Side-chain replacements in a minibinder against a Nudix hydrolase domain-containing protein

The target was a Nudix hydrolase domain-containing protein: MAIALSCGLVLLNEDAEILLAHATETRHWDIPKGAPEPGESDREAALRETREETGLVLAPHTLIELGRFALRRGKDVHLFATRLRRADISLNALICTSMFASYHSGRLIPEMDAYRWASADDVPHYASQSLARLFAVALPLAEIHARLLAAGR

The starting minibinder was: MAPKSADVIFNGKSFTVKMWTDDDGELFVAVADNETGIGETRPMDTAQEIEDFLDEYGIDALKAFDALKLTIEEVNRALSGEPSERFPLN

Structure prediction before any mutation:
Amino acid sequence: MAIALSCGLVLLNEDAEILLAHATETRHWDIPKGAPEPGESDREAALRETREETGLVLAPHTLIELGRFALRRGKDVHLFATRLRRADISLNALICTSMFASYHSGRLIPEMDAYRWASADDVPHYASQSLARLFAVALPLAEIHARLLAAGR
Amino acid sequence: MAPKSADVIFNGKSFTVKMWTDDDGELFVAVADNETGIGETRPMDTAQEIEDFLDEYGIDALKAFDALKLTIEEVNRALSGEPSERFPLN
Repeated sequence: MAIALSCGLVLLNEDAEILLAHATETRHWDIPKGAPEPGESDREAALRETREETGLVLAPHTLIELGRFALRRGKDVHLFATRLRRADISLNALICTSMFASYHSGRLIPEMDAYRWASADDVPHYASQSLARLFAVALPLAEIHARLLAAGR
Repeated sequence: MAPKSADVIFNGKSFTVKMWTDDDGELFVAVADNETGIGETRPMDTAQEIEDFLDEYGIDALKAFDALKLTIEEVNRALSGEPSERFPLN
């Protein structure tokens, strides 16, 4: 059975809050992620999806690898993490250039239309159930943050 | 099943092993290498799948279950997804 893979970025600020993007016309917020393209490494895919969905251009060597995690049966994510100060990112300047056809109008609109920082306590209120469980059980945000600090980020 | 977590040492390497079921009754197993911090999580249908996954890391499944304070019976019940007999089903 083939497993669908997305490669994504956990971006934390100095308060260990995670950057989430609102999936347009849904209730859910997500991390930047998507499938790797032919010839692309998973790290490169996470960086490209981050650029496409937020406009952020991050240097590959600043990422630490978190590993590969099942979100649910048949769907894995390969995750990387980095850390930036809140002051280094203007949320209202983030822009998604990846487009899809609106479920309501049929016109092309951005896949992501809003951005926020979310604390560990906020994540279950914004993210899908599977993503929230990932950050509650397998990958607590505070542990990721500690690993980033230990790696000099 | 509520999440269970334990640190184990095999062949001189330290790992964190976790097991839990999600709201749909699917059993998940996680392994993280405590030296690198890199982890992996997989859903499981059978005890053999759990053994095979842990064997990739050199972890003996029975000793991992002991460290997690889980009996074989509890693991098999979690794999079946059956609810507790203590709740009324009507």

All structures and outcomes described here were predicted by computation, and none was measured in an experiment.

1. K18E, in strand 2 of the binder, gave a large predicted loss against the starting design, which remained the baseline. K18 had donated a hydrogen bond to the backbone of the target's V137. With glutamate there, the binder could no longer be placed reliably on the target. A carboxylate cannot donate that bond and tends to be repelled by a backbone carbonyl, which may explain the loss.

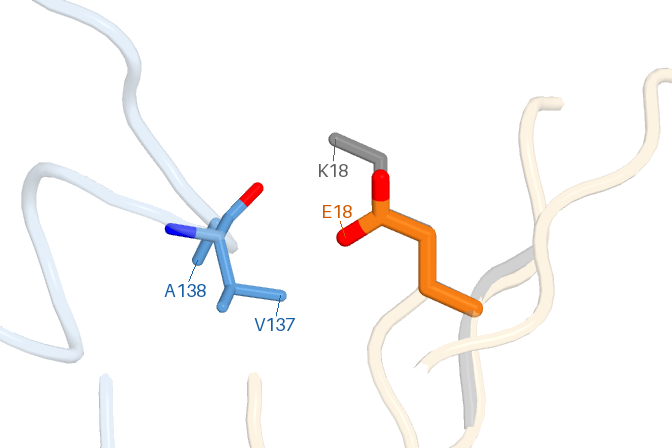
K18E laid onto the baseline's pose, with the old side chain in gray, the new one in orange and target residues V137 and A138 in blue. Each close-up shows one of several predicted models, with close polar atoms joined by dashes; the discussion ignores those that don't recur across predictions.

2. E40L, in binder strand 4, produced a large predicted loss. E40 had only grazed the target's R68 and F69, yet the leucine variant had no dependable docked position. So light a contact did not explain the result, although the site may need a polar side chain.

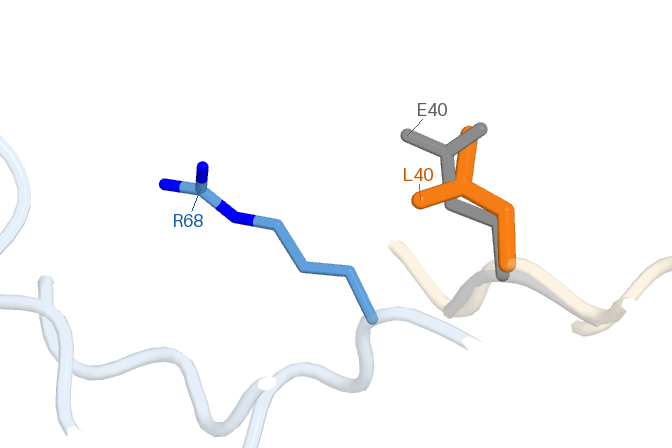
E40L beside the target's R68.

3. E26D/T41S, in binder strands 3 and 4, brought a large predicted gain and became the baseline. The shorter D26 kept the salt bridge that E26 had made with the target's R73. Like threonine, S41 lay against the target's F69 and formed main-chain hydrogen bonds with R68 and A70, as neighbouring strands do in a sheet. It also added a hydrogen bond to the backbone of A70, perhaps because a hydroxyl turns more freely without threonine's methyl group. The replacements came together, so neither could be credited alone.

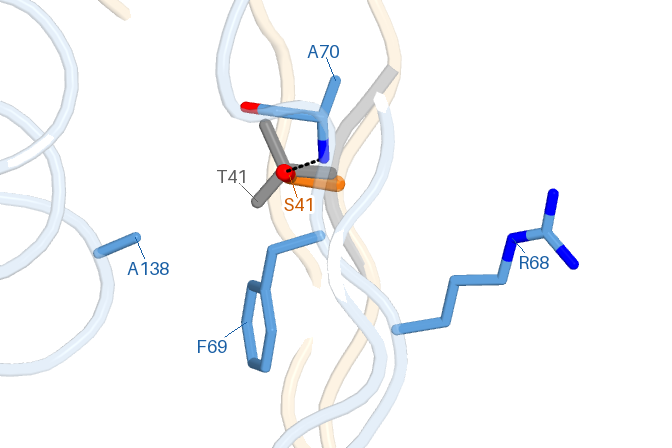
T41S with target residues R68, F69, A70 and A138.

4. With I38E, in binder strand 4, the outcome was a large predicted loss. Both the old and the new side chain rested against the target's E65. The contact survived, but it now put a negative charge beside another, and repulsion was a likely cause of the loss.

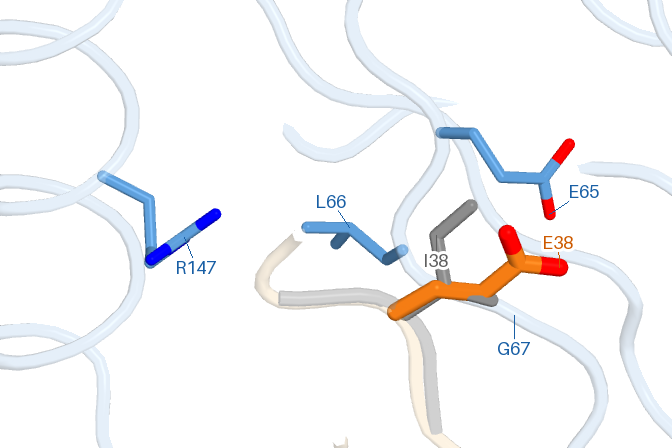
I38E with the target's E65, L66, G67 and R147.

5. K18E, this time on the baseline carrying E26D/T41S, again led to a large predicted loss. The lysine had been hydrogen-bonded to the main chain of the target's V137, and without it no trustworthy complex emerged. The gain made elsewhere was apparently not enough to offset this charge reversal.

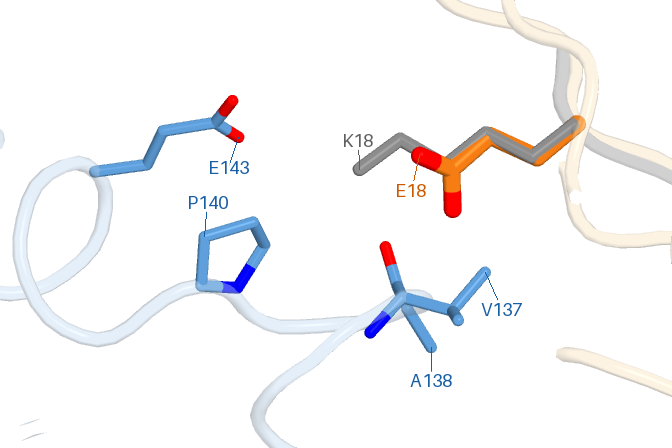
K18E laid onto the baseline's pose, near target residues V137, A138, P140 and E143.

6. E35D/E40I, in a binder loop and strand 4, came out as a large predicted loss. Position 35 had no lasting contact with the target as either acid. E40 had brushed the target's R68 and F69, whereas I40 lay against its L56, with the binder docked differently. A new hydrophobic contact can therefore signal a displaced binder. The loss resembled that of E40L, though a contribution from E35D could not be excluded.

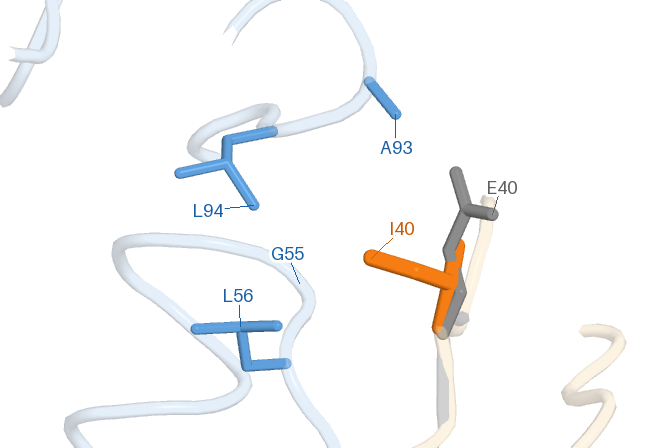
E40I with the old binder laid onto the new pose, near the target's G55, L56, A93 and L94.

7. P43I, in binder strand 4, yielded a predicted gain and was carried forward. Proline had leaned on the target's R73, while isoleucine reached A70 and R72 as well. Elsewhere, the binder's D23 settled against the target's Q129, and the binder's F28 lost touch with R72. Isoleucine favors a strand conformation and can cover the nonpolar stems of arginines, and either property may have helped.

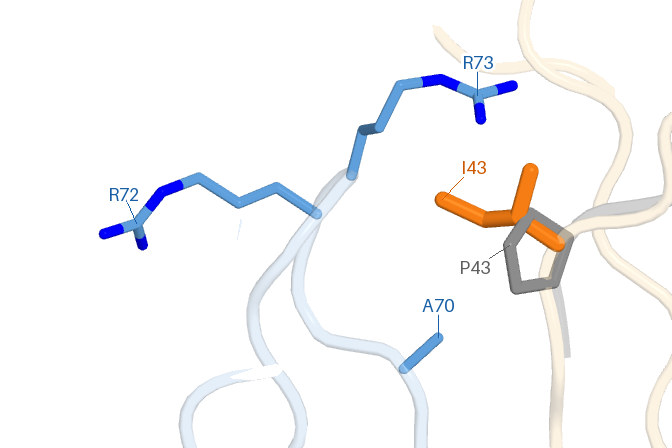
P43I among target residues A70, R72 and R73.

8. F28I/I38K, in binder strands 3 and 4, resulted in a predicted loss. F28 had rested on the target's A70, but the smaller I28 made no persistent contact. K38 kept isoleucine's contact with the target's E65, added a salt bridge to it and reached G67. Salt bridges also appeared from the binder's K18 and D24 to the target's E143 and R133, respectively, while the binder's D23 and I43 lost their packing against Q129 and R72. The new charge pairs seemingly did not repay the lost packing, but the blame could not be assigned to either replacement.

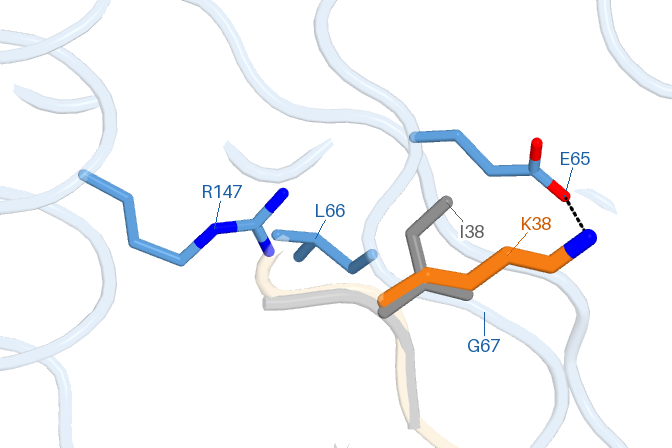
I38K with the target's E65, L66, G67 and R147.

9. R42E, in binder strand 4, caused a large predicted loss. R42 had made only glancing contact with the target's A70, yet the placement of the glutamate variant was uncertain. That contact offered little explanation. The arginine may have mattered through its charge or by supporting the binder's own fold.

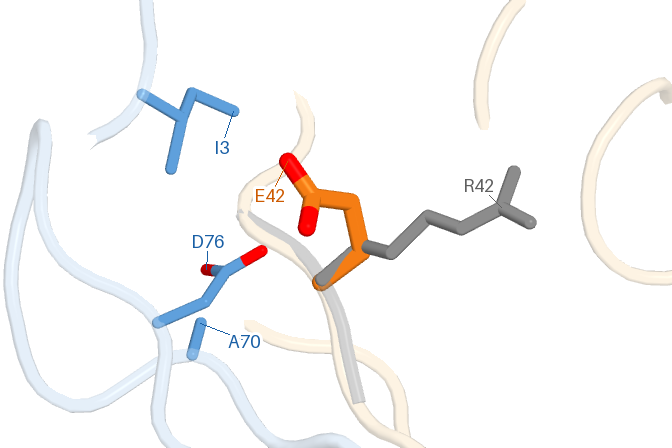
R42E laid onto the baseline's pose, with target residues I3, A70 and D76.

10. For E40N, in binder strand 4, the result was a predicted gain, and the variant became the baseline. Asparagine skimmed the target's R68 and F69 just as glutamate had, and the binder's D23 lost its packing against the target's Q129, so the contacts did not account for the gain. Read alongside variants 2 and 6, it suggested that this position suited a polar side chain, preferably without a negative charge.

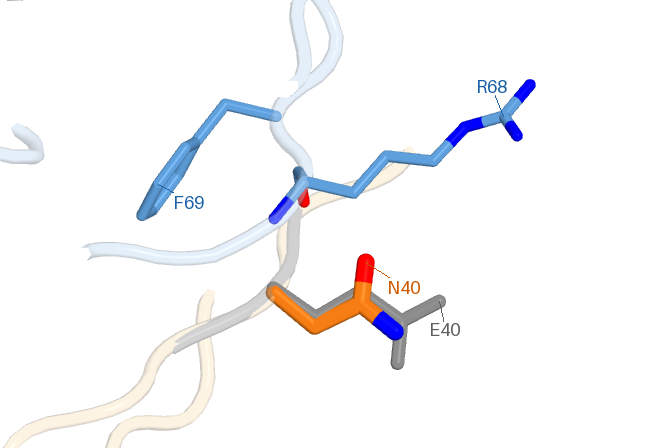
E40N next to the target's R68 and F69.

11. I38E/N40E, both in binder strand 4, gave a large predicted loss. Position 38 still lay against the target's E65, and position 40 still grazed R68 and F69. Added packing of the binder's K18 on the target's V137, and of its I43 on A70, did not rescue the variant. The result agreed with the single replacements, since I38E had been costly in variant 4 and N40E undid variant 10.

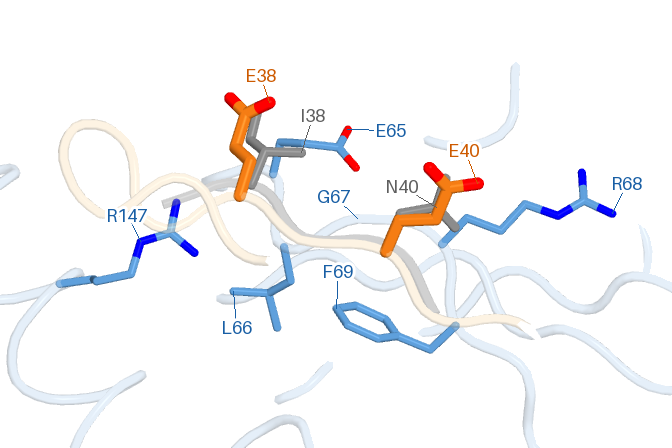
I38E/N40E with target residues E65, L66, G67, R68, F69 and R147.

12. D26E/N40R, in binder strands 3 and 4, left the prediction essentially unchanged, and the baseline stood. Either acid at position 26 formed a salt bridge with the target's R73, and R40 touched the target's R68 and F69 as lightly as asparagine had. The backbone of the binder's T21 gained a hydrogen bond to the target's R133. Both replacements may have been harmless, which would point to T41S as the source of the gain in variant 3, but opposing effects could also have cancelled.

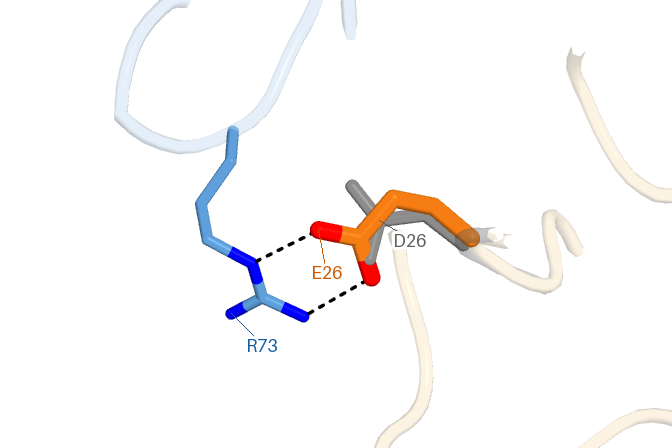
D26E beside the target's R73.

13. D22Q, in binder strand 2, made no appreciable predicted difference and was not kept. D22 had both lain against the target's R133 and formed a salt bridge with it, whereas glutamine retained only the packing. The binder's D23 and I43 picked up contacts with the target's Q129 and A70, respectively. The salt bridge thus seemed dispensable, either because it contributed little or because the added contacts made up for it.

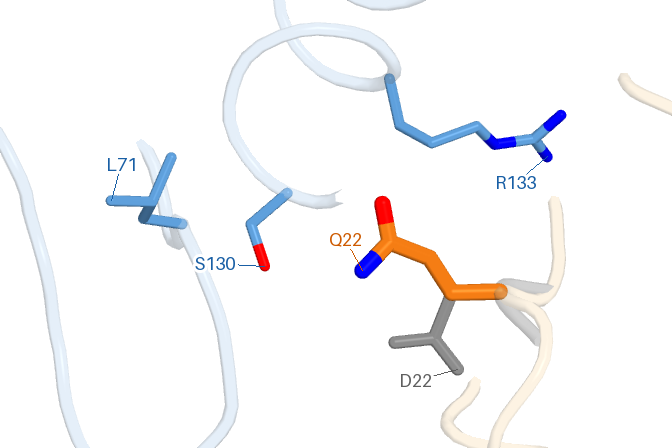
D22Q with target residues L71, S130 and R133.

14. R42F, in binder strand 4, led to a large predicted loss. Phenylalanine, like arginine, scarcely met the target's A70, so the contacts gave no reason for it. Because an acidic and an aromatic replacement had both fared badly, the position probably depended on something particular to arginine, such as its positive charge or its long, flexible, polar side chain.

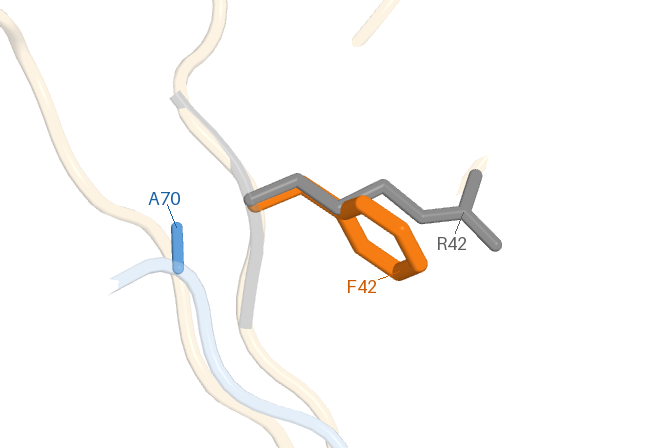
R42F near the target's A70.

15. S41M, in binder strand 4, produced a predicted loss, and serine stayed. Methionine preserved the main-chain pairing with the target's R68 and A70 and the contact with F69, and it extended the packing to A70 and L134. However, serine's extra hydrogen bond to the A70 backbone disappeared. The binder's D26 and I43 gained packing against the target's R73 and A70, while its W20 lost contact with the target's A138. A small hydroxyl appeared to suit this site better than added hydrophobic bulk, which may have crowded W20.

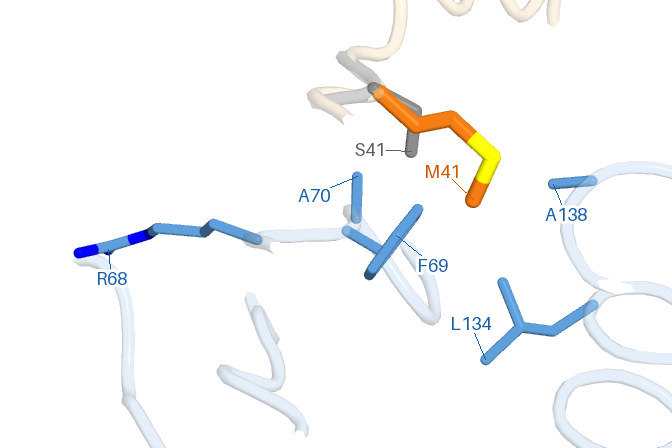
S41M among the target's R68, F69, A70, L134 and A138.

The best design overall was variant 10, which carried E26D/E40N/T41S/P43I. It showed a large predicted gain over the start, and its interface was modelled with confidence.

Its sequence was: MAPKSADVIFNGKSFTVKMWTDDDGDLFVAVADNETGIGNSRIMDTAQEIEDFLDEYGIDALKAFDALKLTIEEVNRALSGEPSERFPLN

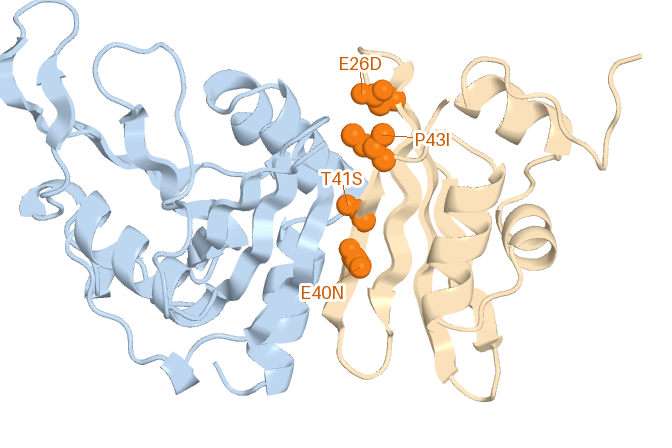
The whole final complex, with the target in pale blue, the binder in pale orange and the side chains changed by E26D/E40N/T41S/P43I as orange spheres.

The predictions favored a binder that paired its strand 4 with the target strand running from E65 to R72. The binder's G39 and S41 supplied the main-chain hydrogen bonds, to L66, R68 and A70. Along this stretch, the preferred binder side chains were a small hydroxyl at 41, an isoleucine at 38 against the target's E65, and a branched hydrophobic residue at 43 against the target's R72 and R73. The binder's aromatic F28 covered A70, and its acids at 26 and 45 paired with R73.

On the target's helices, the favored design had its K18 donating a hydrogen bond to the V137 backbone, its P3 and W20 resting on V137, and W20 also reaching A138. The backbone of the binder's T36 and G37 held the target's R147, and either aspartate or glutamine at binder position 22 served against the target's R133.

Binder positions 40 and 42 mattered despite hardly touching the target. The predictions favored asparagine at 40, with arginine possibly tolerated, and arginine at 42. They disfavored glutamate at 18, 38 or 42, hydrophobic replacements at 40 or 42, and methionine at 41. Added salt bridges or packing were not enough for a predicted gain in the variants that gave up the ring of the binder's F28 or the hydroxyl of its S41.